# Nanobody design against an ABC transporter substrate-binding protein

The target, an ABC transporter substrate-binding protein from Hyphomicrobiales (possibly one domain of it): MLISQARAANTPGQQAENAPKPIASGDALRIAMPVFASNPFFPADGSGDNGIDMELAHGIAAALGVEPVFDRSAATFDDIVRQVSSGQADMAIGKLSRTLQRGRSIIYSRPYAMLRQGLIANRLNLARIAQGKPPEQIVRDFSGDLGVIEGSSFATYAATTFPHAQIHRLASWDLIIDAIRNGTIDMAYRDDFEIKKLMVDDPSMTVVARSITLTDKVDTIAVGVRPDNPHLAAFVDLYLDLARGQQILNTDEIIARYRLGSKA

The starting binder, a nanobody numbered sequentially along its chain: EVQLVESGGGQVETGGSLRLSCQASGSTDSIIGMAWFRQRPGKEREFVATIFADSGTTTYGSSVKGRFTISRDNAKSTVYLQMNSLKPEDTAVYYCYALTRVSKSWGQGTQVTVSS

Predicted starting complex, target first:
């Protein structure tokens, strides 16, 4: 069956221009994924192919009968959005949060993970700021220094959620956590999974820092698809429904997987 | 990449004053904030004061609040720590620290000794 107008170059007629575009061309599915690690979602570039997002990428490609080709050049989460919106990649898979801002330029799949939003705060700085107030008042009134990862959904959320905060955009989570530990930044804003992962990796962190979960705020994770290929986006939704049992992973399930990978 | 050169350490009597300086060089436009830390004998390094480049906002550790003042001179890429009403407990190695969007840098430290 002919699906492409490539064989019909210079051929007059409506039929070649009206033919459905193939879901993937050239027997490859181009996937944008950040260069850094976010285990258990994806490993660092060059350190293997294990993880929730790797399994998803391979599964979608196999279901389409094509090979996954990873572009790991992006330094930030926003970079993989740009790669997909420009057509440099067919989809973005990399613990990508759904936001309306990003949704103006890409098509999101339905979510495959649902996390809560959270804070981690230096205990001494928090004691000065809180003055005995409950956590919800601290969030509402906070005017101190807040760390977020540059190019992340949390950088976007911060402007609305903390309208009085001094927002500091840093390139890595490790740098932000260093600043929390030594007290140069008061709080950091991220999903509850990453904060729990930090406590699993370094239990001594609880001595100097406290976590706060914002139970009324979510962070949903989905596949981003290039805007000119809605058929691919619909296929990803079908794949998630049929191959993944319609499950949306939560923080506890992802932490459990992380702990099993850490034992190996 | 930011390099930090500290000066102004030394010996002073209880109740006296010292002014520490930290000259930043290299990618100084990338600095988000600068800070002073100290390591007292037998103790872990502790936060003293921070000043942020954009807002000018300052924060102080509880043990130095009211006695120490952090300030900066953007024209010279220099941060100062004015230390007044010094106590023997302020005896420490004082470290300059710079935070950029992508990195952190430490100075080599300067000794402050407060004699009784």
């Amino acid at each position: 069956m002919l699906i492409s107008q490539a064989r019909a170059a210079n051929t007059p007629g409506q039929q070649a221009e009206n033919a459905p575009k193939p879901i993937a061309s050239g027997d490859a599915l181009r996937i944008a994924m950040p260069v850094f690690a976010s285990n258990p979602f994806f490993p660092a570039d060059g350190s293997g192919d294990n993880g929730i997002d790797m399994e998803l990428a391979h599964g979608i490609a196999a279901a389409l009968g094509v090979e996954p080709v990873f572009d790991r050049s992006a330094a930030t989460f926003d970079d993989i959005v740009r790669q997909v919106s420009s057509g440099q990649a067919d989809m973005a898979i990399g613990k990508l949060s759904r936001t309306l801002q990003r949704g103006r330029s890409i098509i999101y799949s339905r979510p495959y993970a649902m996390l809560r939003q959270g804070l981690i705060a230096n205990r001494l700085n928090l004691a000065r700021i809180a003055q005995g107030k409950p956590p919800e008042q601290i969030v509402r009134d906070f005017s101190g220094d807040l760390g977020v990862i540059e190019g992340s959904s949390f950088a976007t959320y911060a402007a609305t959620t903390f309208p009085h905060a001094q927002i500091h955009r840093l390139a890595s989570w490790d740098l932000i956590i260093d600043a929390i530990r030594n007290g140069t930044i008061d709080m950091a804003y991220r999903d509850d999974f990453e904060i729990k992962k930090l406590m699993v990796d370094d239990p001594s962190m609880t001595v100097v820092a406290r976590s706060i979960t914002l139970t009324d705020k979510v962070d949903t994770i989905a596949v981003g698809v290039r805007p000119d290929n809605p058929h691919l986006a619909a296929f990803v939704d079908l794949y998630l429904d049929l191959a993944r049992g319609q499950q949306i992973l939560n923080t506890d399930e992802i932490i459990a997987r992380y702990r099993l990978g850490s034992k190996a | 990449e930011v390099q930090l050169v500290e000066s102004g350490g030394g010996q002073v009597e209880t109740g006296g004053s010292l002014r520490l300086s930290c000259q930043a060089s290299g990618s100084t436009d990338s600095i988000i904030g600068m800070a002073w830390f100290r390591q007292r004998p037998g103790k872990e390094r502790e936060f003293v004061a921070t000043i942020f480049a954009d807002s000018g906002t300052t924060t102080y550790g509880s043990s130095v609040k009211g006695r120490f003042t952090i300030s900066r001179d953007n024209a010279k890429s220099t941060v100062y720590l004015q230390m007044n009403s010094l106590k023997p407990e302020d005896t420490a190695v004082y470290y300059c620290y710079a935070l950029t969007r992508v990195s952190k840098s430490w100075g080599q430290g300067t000794q402050v000794t407060v004699s009784s």

Every structure and binding outcome described here is computed rather than measured.

## Round 1: Tyr97 to Pro

Tyr97 to Pro gives a much worse binder in the prediction. In the baseline, which is the starting design, Tyr97 lies at the base of the binder's CDR3 and rests against Thr184 in a target loop. The variant cannot be placed on the target with confidence. Proline removes the broad aromatic face, and it also restricts the backbone and lacks an amide hydrogen, so packing and folding may both suffer. Tyr97 stays.

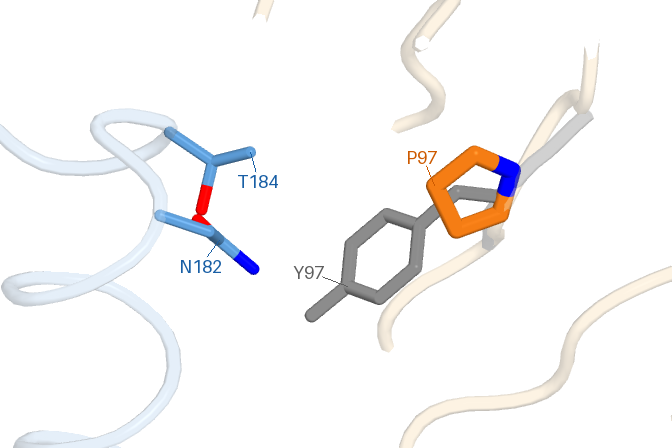
Tyr97 to Pro, laid onto the baseline pose near target Asn182 and Thr184, with the old side chain gray, the new one orange and target residues blue. Each close-up shows one of several predicted models, with close polar atoms joined by dashes; the text goes by what most predictions agree on, which may be fewer bonds.

## Round 2: Ser103 to Val

With Ser103 to Val, the binder is expected to bind far less tightly. Ser103, in CDR3, only grazes Leu175 on a target helix, and the valine variant has no reliable docked structure. A hydrophobic group beside a leucine might seem attractive, but valine branches right next to the backbone. It may crowd the site or disfavor the shape this loop needs. The mutation is dropped.

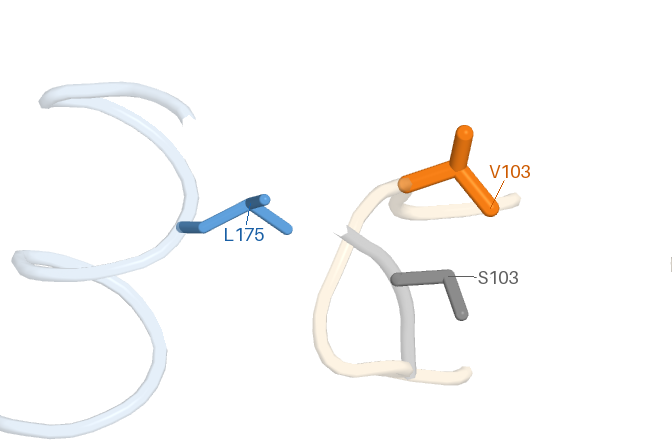
Ser103 to Val, shown with target Leu175.

## Round 3: Phe52 to Tyr and Arg101 to Asn

Computationally, the binder carrying Phe52 to Tyr and Arg101 to Asn binds unfavorably compared with the baseline. Phe52, in CDR2, lies against the target strand residues Asp145 and His168. Arg101, in CDR3, packs against target Glu150 and forms a salt bridge with it, while its backbone hydrogen-bonds to the backbone of target Ala171.

The variant's binding arrangement is uncertain. Tyrosine adds a hydroxyl that needs room and a partner, and asparagine is short and uncharged, so it cannot make the salt bridge. Either could be responsible, and neither is kept.

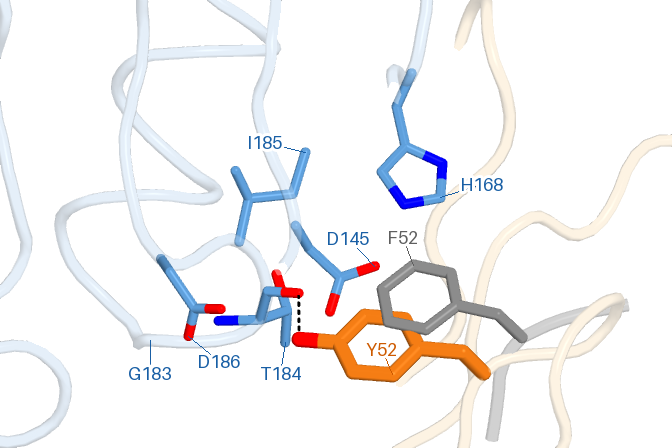
Phe52 to Tyr, shown with target Asp145, His168 and the stretch from Gly183 to Asp186.

## Round 4: Tyr97 to Asn

Tyr97 to Asn likely makes the binder much looser than the baseline. The tyrosine's contact with target Thr184 again gives way to a complex that cannot be modelled confidently. Asparagine imposes none of proline's backbone restrictions, so the simplest explanation for both results is the loss of the large ring, which can cover the threonine's methyl group. The baseline keeps Tyr97.

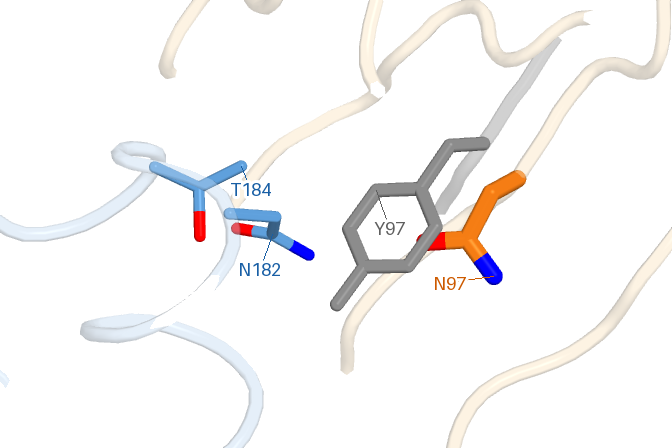
Tyr97 to Asn, shown with target Asn182 and Thr184.

## Round 5: Thr59 to Asp and Thr100 to Ser

The affinity of the variant with Thr59 to Asp and Thr100 to Ser is estimated to be lower than that of the baseline. Both threonines make only glancing contacts: Thr59, in CDR2, with target Arg128, and Thr100, in CDR3, with target Leu170 and Leu175. No dependable pose emerges for the variant.

An aspartate could in principle pair with Arg128, but no benefit shows in this combination. Serine gives up a methyl group near two leucines, which might weaken packing. The two effects cannot be separated, and both threonines remain.

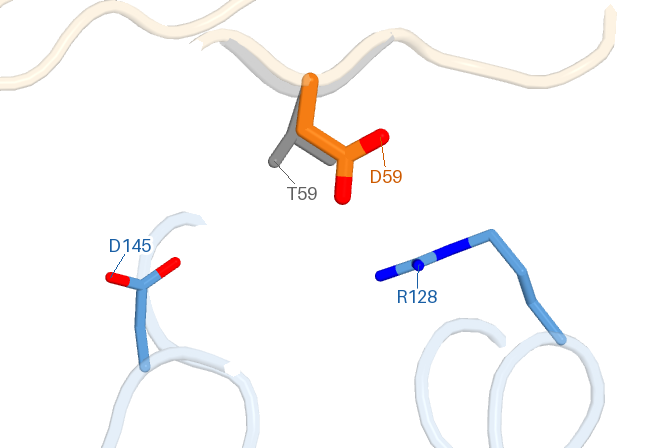
Thr59 to Asp, laid onto the baseline pose near target Arg128 and Asp145.

## Round 6: Ser55 to Met and Arg101 to Lys

Once Ser55 to Met and Arg101 to Lys are introduced, binding is expected to decrease relative to the baseline. Ser55, in CDR2, brushes Gln166 on a target strand, and Arg101 supplies the salt bridge to target Glu150. The prediction does not settle on a position for this variant.

Lysine preserves the positive charge, but it is shorter than arginine and lacks the flat guanidinium group that can offer a carboxylate two hydrogen bonds. Methionine, meanwhile, may be too bulky for position 55. Since the mutations come together, the result does not show that lysine alone is inadequate. Both are discarded.

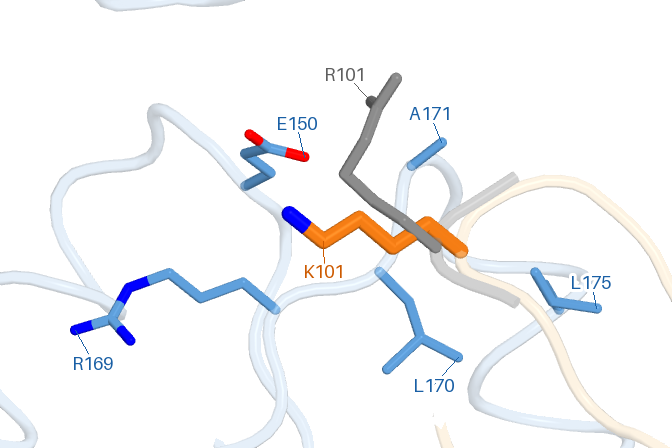
Arg101 to Lys, shown with target Glu150, Arg169, Leu170, Ala171 and Leu175.

## Round 7: Thr57 to Ser

Thr57 to Ser yields a better predicted binder. Neither the threonine nor the serine at this CDR2 position makes a persistent contact with the target, so the contacts do not explain the gain. Removing a methyl group while keeping the hydroxyl may let the loop settle differently, but that is conjecture. The Ser57 variant becomes the baseline.

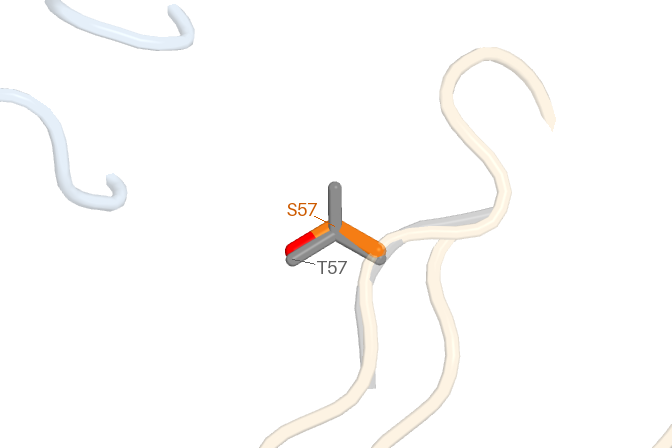
Thr57 to Ser, with no target residue close enough to be drawn.

## Round 8: Arg101 to Leu

With Arg101 to Leu, the binder is expected to bind much less tightly than the new baseline. Arginine both packs against target Glu150 and pairs with its charge, whereas the leucine variant has no trustworthy pose. Leucine can imitate part of arginine's hydrocarbon stem but offers nothing to a carboxylate. The backbone hydrogen bond to target Ala171 needs no particular side chain in principle, so the lost charge pair is the likelier cause. Arg101 is retained.

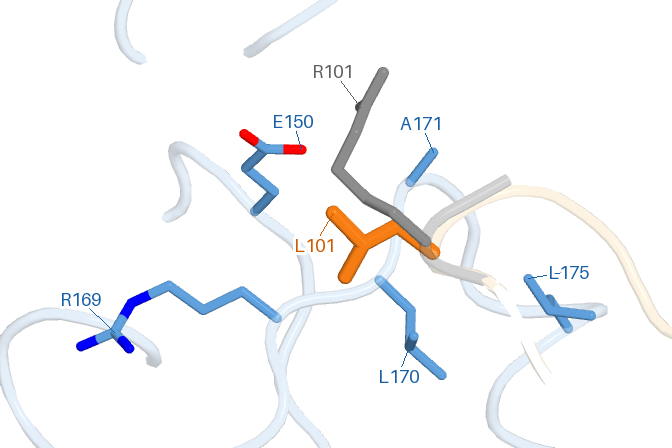
Arg101 to Leu, laid onto the baseline pose near target Glu150, Arg169, Leu170, Ala171 and Leu175.

## Round 9: Ser55 to Asp

In the calculations, the binder carrying Ser55 to Asp binds very unfavorably compared with the baseline. The serine's light contact with target Gln166 gives little warning of so large an effect, and the variant's placement is unresolved. One possibility is that the new negative charge is repelled by nearby target Asp145. Another, which would also fit the methionine in round 6, is that this position needs a small side chain. Ser55 stays.

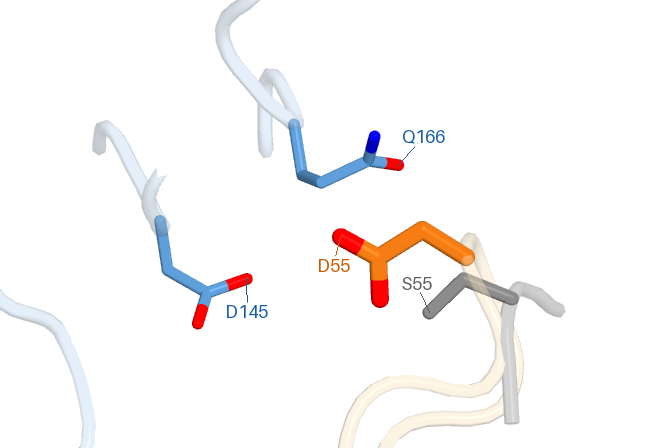
Ser55 to Asp, laid onto the baseline pose near target Asp145 and Gln166.

## Round 10: Ser103 to Gly

Ser103 to Gly likely makes the binder neither tighter nor looser than the baseline. Glycine skims target Leu175 just as serine does, so the serine hydroxyl appears to contribute little. Taken with the valine in round 2, this suggests that position 103 tolerates losing a side chain more readily than gaining a branched one. With no gain, the baseline keeps serine.

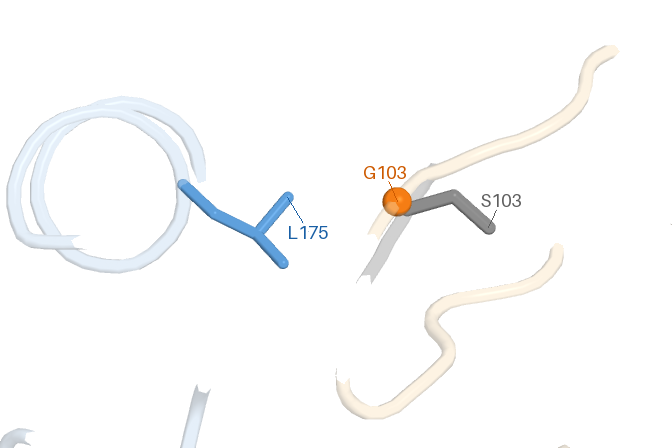
Ser103 to Gly, shown with target Leu175.

## Round 11: Arg101 to Trp

The Arg101 to Trp variant's affinity is estimated to be far lower than that of the baseline. In place of the arginine's well-defined contacts with target Glu150 and Ala171, the model offers no firm arrangement. Tryptophan is large and can donate a hydrogen bond, but it is rigid and neutral. Size alone apparently cannot replace a flexible, positively charged side chain, and the mutation is not adopted.

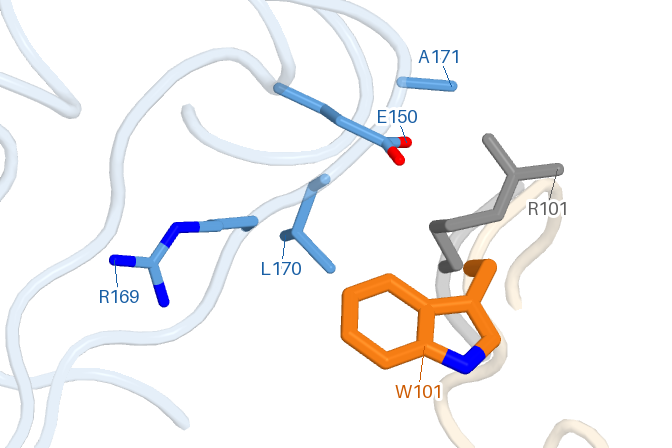
Arg101 to Trp, laid onto the baseline pose near target Glu150, Arg169, Leu170 and Ala171.

## Round 12: Ile32 to Val

Once Ile32 to Val is introduced, binding is expected to increase relative to the baseline. This CDR1 position packs against His168 on a target strand both before and after the mutation. Valine keeps isoleucine's branched, hydrophobic character with one carbon fewer, so it may fit more comfortably against the histidine ring, although the unchanged contact does not establish this. Val32 joins Ser57 in the baseline.

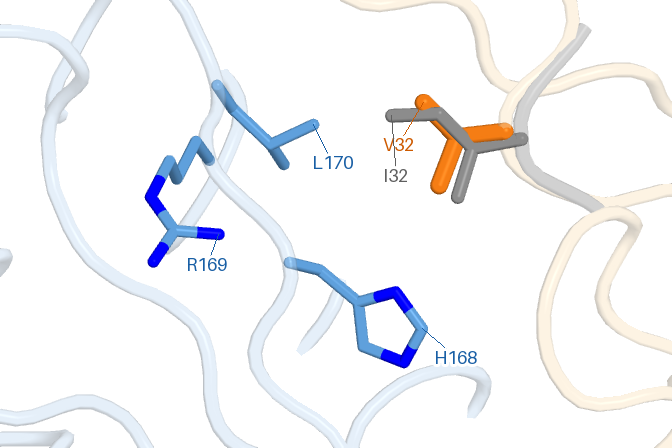
Ile32 to Val, shown with target His168, Arg169 and Leu170.

## Round 13: Ala53 to Ile and Asp54 to Glu

Ala53 to Ile with Asp54 to Glu produces a better binder in the model. Neither CDR2 position touches the target consistently, with the old side chains or the new, so the contacts leave the gain unexplained. Isoleucine adds hydrophobic bulk and glutamate extends the negative charge by one carbon, either of which might influence the loop that presents Phe52. Neither can be credited alone, and both are carried forward.

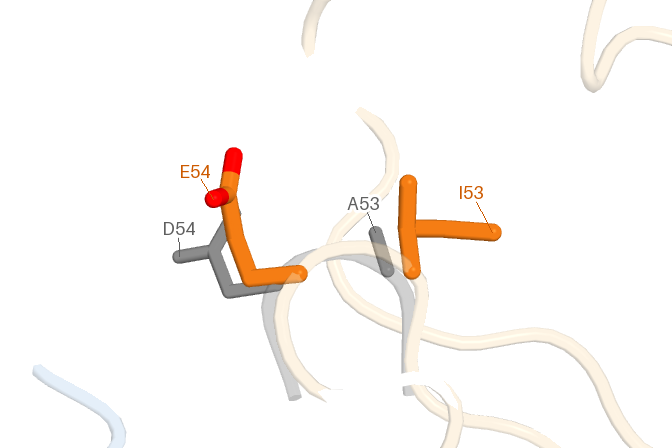
Ala53 to Ile and Asp54 to Glu, with no target residue close enough to be drawn.

## Round 14: Arg101 to Phe

With Arg101 to Phe, the binder is expected to bind far less tightly than the baseline. The phenyl ring cannot reproduce arginine's salt bridge to target Glu150, and no convincing complex is obtained. Leucine, tryptophan and phenylalanine differ in size and shape, yet each brings a large predicted loss, which points to their shared lack of a positive charge. Arg101 remains.

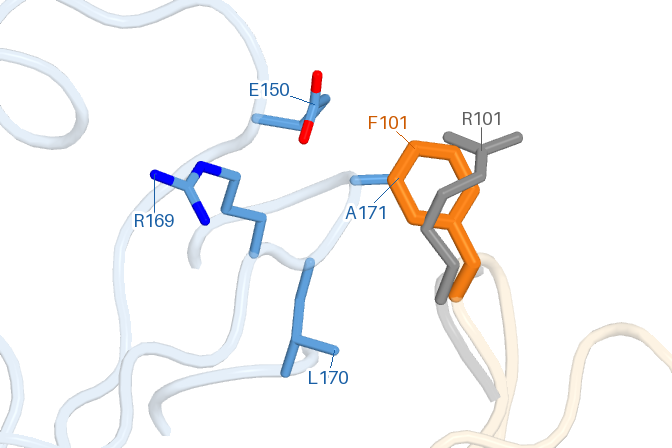
Arg101 to Phe, shown with target Glu150, Arg169, Leu170 and Ala171.

## The resulting design

The best design is the baseline from round 13, carrying Ile32 to Val, Ala53 to Ile, Asp54 to Glu and Thr57 to Ser. It is predicted to bind far better than the starting design, and its interface is modelled with confidence.

Its sequence: EVQLVESGGGQVETGGSLRLSCQASGSTDSIVGMAWFRQRPGKEREFVATIFIESGSTTYGSSVKGRFTISRDNAKSTVYLQMNSLKPEDTAVYYCYALTRVSKSWGQGTQVTVSS

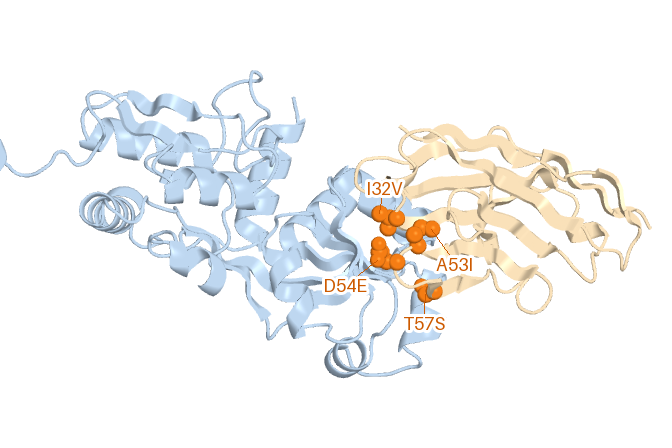
The whole final complex, with the target pale blue, the binder pale orange and the side chains that differ from the start as orange spheres.

## What this target wants from a binder

The predictions favor a CDR3 that pairs positive charges with the target's acidic residues. Binder Arg101 has the strongest support, forming a salt bridge with target Glu150 and a backbone hydrogen bond with Ala171. Binder Lys104 pairs with target Asp178 and lies against Leu175, although no round tests it.

Around these charges, the models favor aromatic and aliphatic packing. Binder Tyr97, whose ring appears important, covers target Thr184 together with framework Phe37 and Phe47, and Phe37 also meets target Asn182. Binder Leu99 rests on target Leu170 and Leu175, and binder Val102 on target Ala171. Binder Phe52 lies against target Asp145 and His168, and that histidine also meets binder position 32, where valine is preferred to isoleucine.

The predictions argue against hydrophobic replacements for binder Arg101, proline or asparagine at 97, valine at 103 and aspartate at 55. Small residues are the safer choice at those last two positions, even though their contacts are light. The computed gains come from preserving the main contacts, trimming position 32 and adjusting CDR2 residues that have no steady contact with the target.